The target is an MPN domain-containing protein from the rust fungi (Pucciniales), and the sequence used may represent a single domain of it. Its binding site is formed mostly by loops, which offer exposed backbone groups, several histidines and a small hydrophobic patch.

Target sequence: MGSYVIEPLASLKALLHAAKYPHSSVIGLLVGKVNKDEQRTTILDAIPLVHHWVHLSPILEAGVSQADIYARSKGLKILGTYVAHSRVNDNSFDFISCGLNQSLKSESPIGLVIDNQNILSTDQSPFIPYTSENLSDWEQLDRSKFISNVPSNWNSIGTSDDLGDFDDHLEDIGIDWLVNPAVKLVL

The starting design is a 92-residue minibinder: SNNFLLQRGLTDEEEDEANRVMEEVLEELEAAGREFVDKAELKAAARKKAKERGVSDQVAGKAEWLAEEIAYAAGGIVSVAEALEEQRRINQ

A binder loop runs across the site, with L6 against target A19, I119 and L120, and R8 reaching among target A18, P22, A84 and N116. Binder helix 1 meets target R87, while helix 3 lies along target H23 and H51 to W53.

All structures and binding outcomes here come from prediction, not from measurement. Each variant is made from the best design so far, called the parent sequence, and compared with it.

## Variant 1: Q7→F and R8→F

The paired loop edits Q7→F and R8→F are computed to be strongly unfavorable. Binder R8 hydrogen-bonds to target N116 and to the backbone of A18, Y21, S24, A84 and H85. Phenylalanine cannot donate these bonds and instead rests against target A19, N116, I119 and L120, while binder L6 loses its contact with L120. Position 7 only grazes the target with either side chain, so the lost arginine is the likelier cause, although the edits are not separated here.

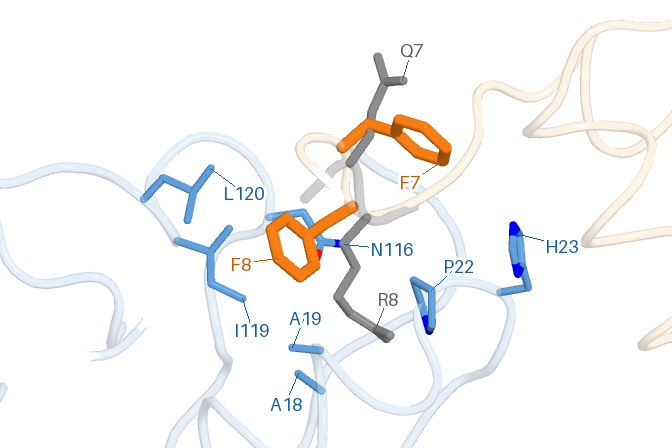
Binder edits Q7→F and R8→F near target A19, P22, N116 and I119, with old side chains gray, new ones orange and target residues blue. Throughout, dashed lines are the polar contacts of just the one model drawn; the text follows the consensus of the predictions, so the two can differ.

## Variant 2: E15→D

E15→D, in helix 1, leaves predicted affinity essentially unchanged and is not kept. The glutamate hydrogen-bonds to target S86 and forms a salt bridge with R87, whereas the shorter aspartate makes no consistent contact. These polar interactions appear to contribute little, perhaps because water competes well for them.

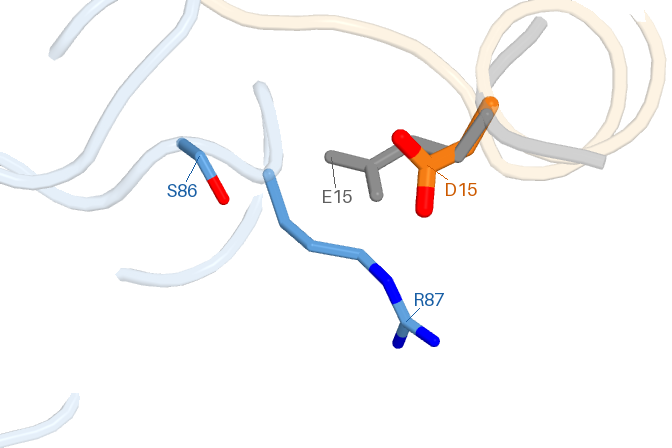
Binder edit E15→D beside target S86 and R87.

## Variant 3: R8→A

With R8→A alone, the modelled interaction gets much weaker. Alanine touches only target N116, and the arginine's hydrogen-bond network disappears. New contacts from binder F4 to target W154 and N155 do not compensate. The result suggests that the guanidinium group, which can donate to several backbone carbonyls at once, anchors the binder loop.

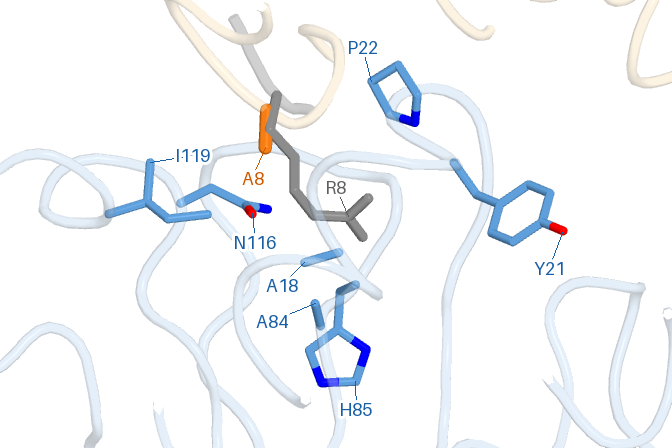
Binder edit R8→A among target A18, Y21, P22, A84, H85 and N116.

## Variant 4: R8→L

R8→L is expected to reduce affinity. Leucine lies against target A19, P22 and I119 but makes none of the arginine's hydrogen bonds. Nearby, binder F4 gains target N155 and binder L6 loses target L120. The penalty is smaller than with alanine, so hydrophobic contact may recover part of the loss, but R8 stays in the parent sequence.

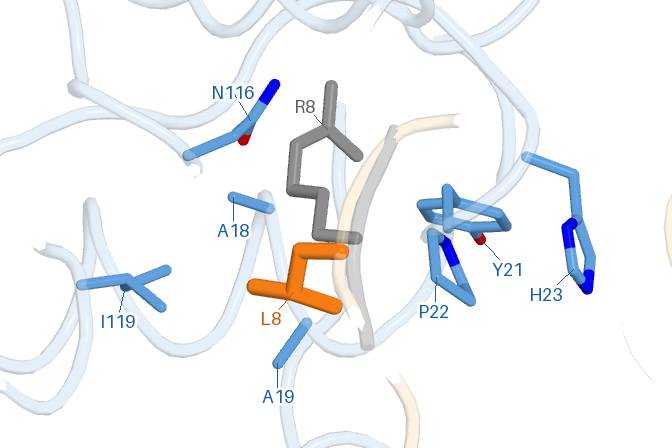
Binder edit R8→L near target A19, P22, N116 and I119.

## Variant 5: D12→K

The charge reversal D12→K, in helix 1, comes out ahead in the prediction and enters the parent sequence. Aspartate forms a salt bridge with target R87, while lysine simply lies against that residue. Exchanging an ion pair for neighboring positive charges would ordinarily seem costly, and the contacts do not explain the gain.

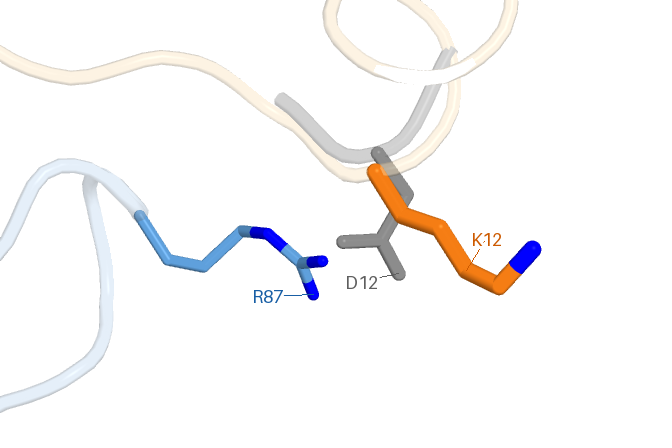
Binder edit D12→K beside target R87.

## Variant 6: G9→I

The loop edit G9→I falls far behind in the prediction and is discarded. In the parent sequence, the backbone of G9 hydrogen-bonds to that of target P22. With isoleucine, the binder cannot be placed reliably, so no new contacts can be described. A bulky, β-branched side chain may obstruct this close approach or prevent a backbone conformation that glycine adopts easily.

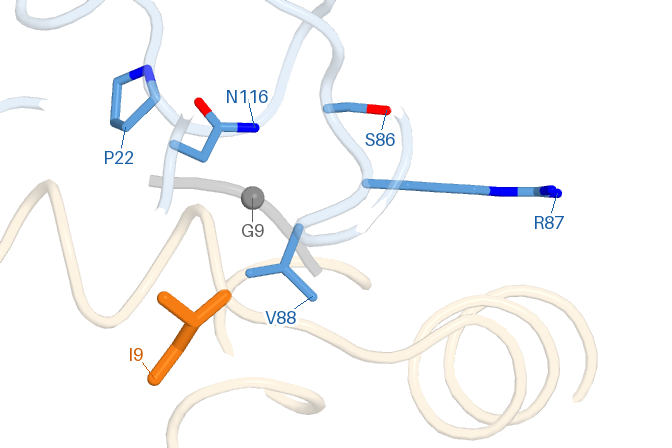
Binder edit G9→I with target P22, S86, R87, V88 and N116.

## Variant 7: K12→E

Restoring a negative charge with K12→E is computed to be about neutral, and K12 remains. Glutamate rests against target R87 as lysine does, and binder L6 gains a contact with target W154. Since opposite charges fare alike, lysine's advantage over aspartate may reflect side-chain length more than charge.

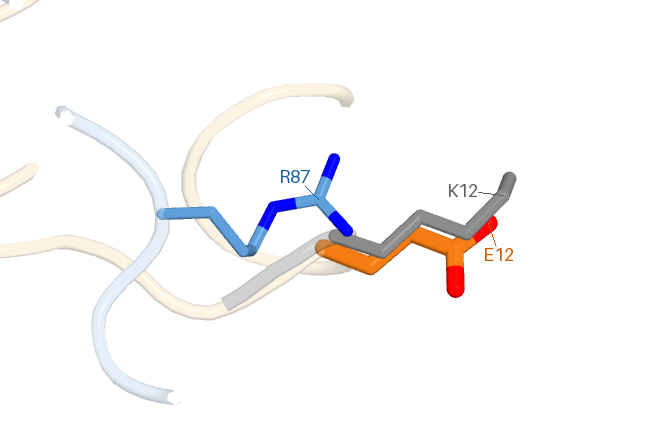
Binder edit K12→E beside target R87.

## Variant 8: K62→E and E69→K

When K62→E and E69→K reverse two charges on helix 3, the modelled interface deteriorates sharply. In the parent sequence, K62 touches target H23 and hydrogen-bonds to its backbone, while E69 bonds to target H52 and the backbone of W53. The variant has no dependable bound arrangement and is set aside. Swapping donor for acceptor plausibly mismatches both backbone partners, but neither edit can be blamed individually.

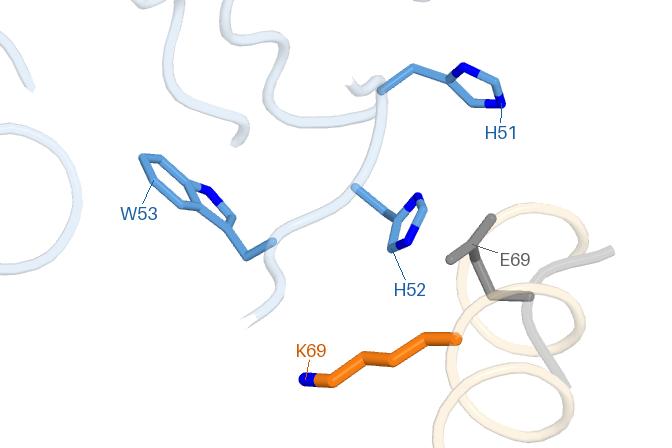
Binder edit E69→K near target H51, H52 and W53.

## Variant 9: Y72→G

Y72→G, in helix 3, makes little difference to the modelled interaction and is not carried forward. The tyrosine's contact with target H52 vanishes. Meanwhile, binder W65 leaves target H23, gains contact with H52 and hydrogen-bonds to the backbone of H51. Either the tyrosine contributes little or the tryptophan's adjustment offsets its removal.

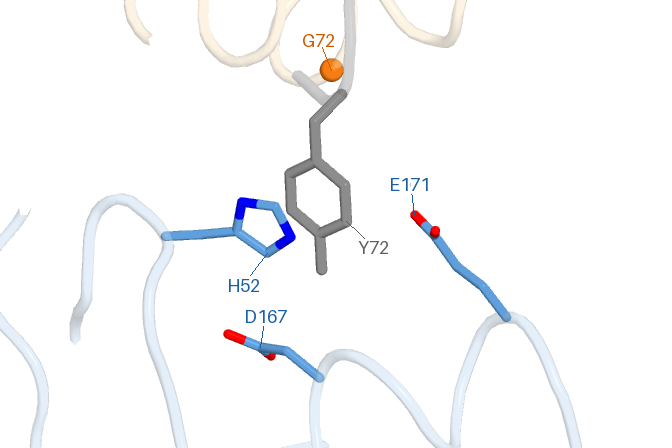
Binder edit Y72→G with target H52, D167 and E171.

## Variant 10: L10→V

The modelled interface improves with the loop edit L10→V, which joins the parent sequence. Valine gives up leucine's contact with target H23 but preserves the main-chain hydrogen bonds to S86 and V88. Elsewhere, binder W65 gains contacts with target Y21 and H51, and binder E15 loses its hydrogen bond to target S86. Valine favors an extended backbone and may steady this pairing, though the added tryptophan contacts could also matter.

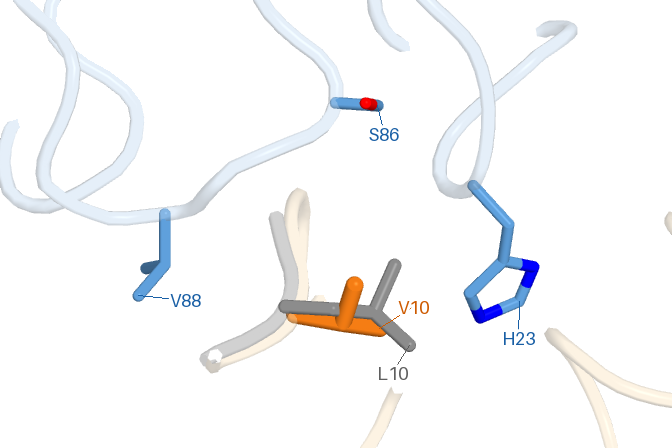
Binder edit L10→V near target H23, S86 and V88.

## Variant 11: L6→T and W65→A

Together, L6→T in the loop and W65→A in helix 3 are expected to enhance affinity, and both are kept. Threonine only brushes target L120, where leucine covers A19, I119 and L120. Alanine retains target H23 but loses the tryptophan's contacts with Y21, S24, H51 and H52.

Binder L5, however, now settles against target A19, P22 and I119, taking over much of the hydrophobic patch. The smaller side chains may let the binder seat itself better, but the contribution of each edit is unresolved.

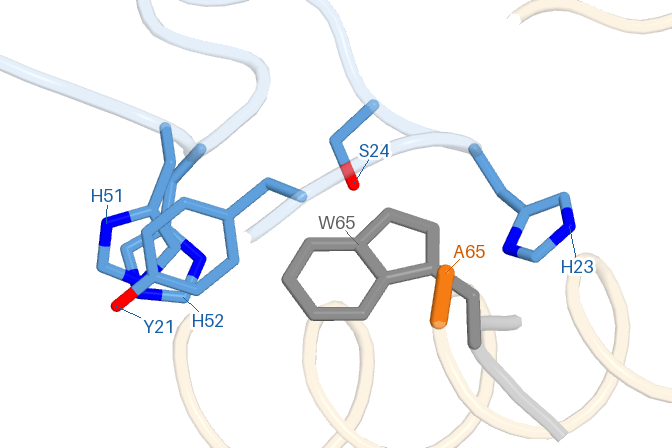
Binder edit W65→A among target Y21, H23, S24, H51 and H52.

## Variant 12: K12→W and K62→F

Replacing two lysines with aromatics, K12→W and K62→F, is computed to be unfavorable, so both lysines stay. W12 still lies against target R87 and F62 against target H23, but the hydrogen bond to the H23 backbone is gone. That missing bond is a plausible cause, although a cost from the tryptophan cannot be excluded.

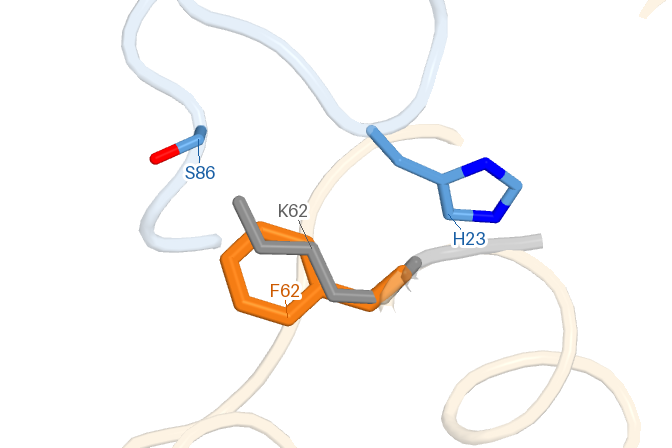
Binder edit K62→F near target H23 and S86.

## Variant 13: Q58→N

Q58→N, in helix 3, comes out level in the prediction and is not adopted. The shorter amide still hydrogen-bonds to target H23, so either length seems to serve. Binder R8 loses its bond to the backbone of target A84, suggesting that its network tolerates a small disturbance.

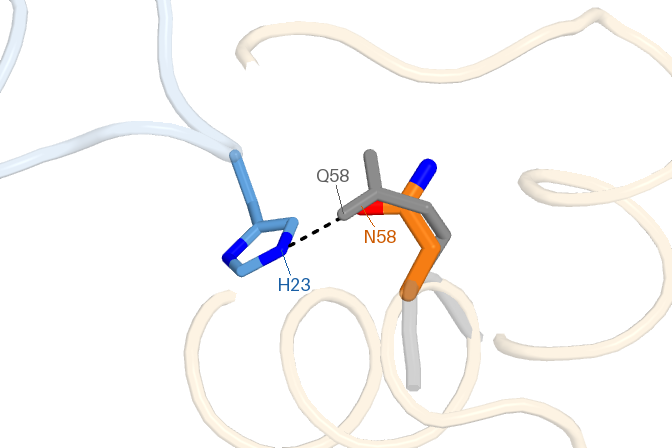
Binder edit Q58→N beside target H23.

## Variant 14: E69→W and Y72→L

Expected affinity holds roughly steady with the helix 3 edits E69→W and Y72→L, and the parent sequence is retained. Tryptophan keeps a hydrogen bond to the backbone of target W53, loses the one to H52, and lies against H52 and V54. Leucine touches target H51, H52 and D167. Binder K39 also meets target E171, and binder E68 meets target H51 while approaching the like-charged D168. The added packing may be offset by this repulsion and the lost bond.

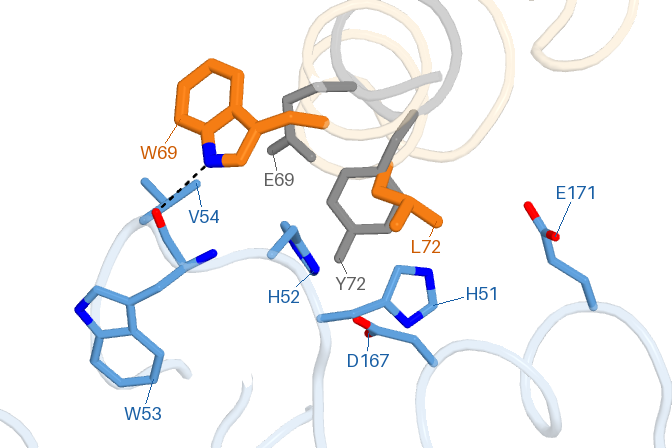
Binder edits E69→W and Y72→L with target H51 to V54, D167 and E171.

## Variant 15: N2→L

N2→L, near the binder's amino terminus, has no appreciable effect on predicted affinity and is left out. Asparagine only skims target G158, and leucine finds no lasting partner. This loop position probably lies too far out for added hydrophobicity to help.

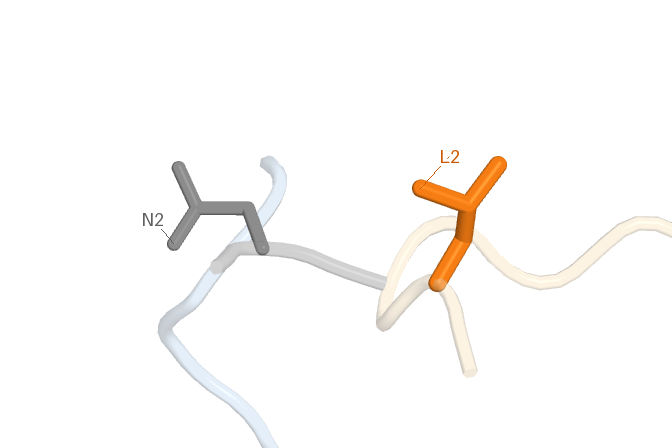
Binder edit N2→L, with the old binder overlaid on the new pose and no target residue close enough to draw.

## The final design and what the target favors

The best design carries L6→T, L10→V, D12→K and W65→A. It comes out far ahead of the starting design in the prediction, and its interface is modelled with confidence.

Final sequence: SNNFLTQRGVTKEEEDEANRVMEEVLEELEAAGREFVDKAELKAAARKKAKERGVSDQVAGKAEALAEEIAYAAGGIVSVAEALEEQRRINQ

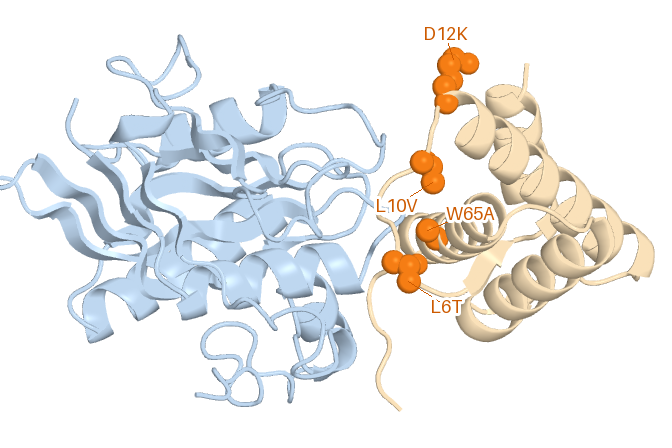
The final complex, with the target pale blue, the binder pale orange and side chains that differ from the start as orange spheres.

The predictions favor, above all, a binder loop that satisfies the target's exposed backbone. This means arginine at position 8 as a multiple hydrogen-bond donor, glycine at 9 against target P22, and valine in preference to leucine at 10, pairing with target S86 and V88. Beside this core, binder L5 covers the hydrophobic patch at target A19, P22 and I119. Smaller residues at binder positions 6 and 65 are favored as a pair.

On helix 3, the predictions support keeping a donor such as K62 for the backbone of target H23, and a residue at 69 that can hydrogen-bond to the backbone of target W53, though both inferences rest on paired edits. Binder position 12 does better with lysine than with aspartate and accepts glutamate about equally. Positions 2, 15, 58 and 72 tolerate the replacements tried.

The changes to avoid are a nonpolar residue at position 8, branched bulk at 9, joint charge reversal at 62 and 69, and aromatics at 12 and 62 together. Across these models, hydrogen bonds to the target's backbone appear to matter more than salt bridges to its R87 or large hydrophobic side chains.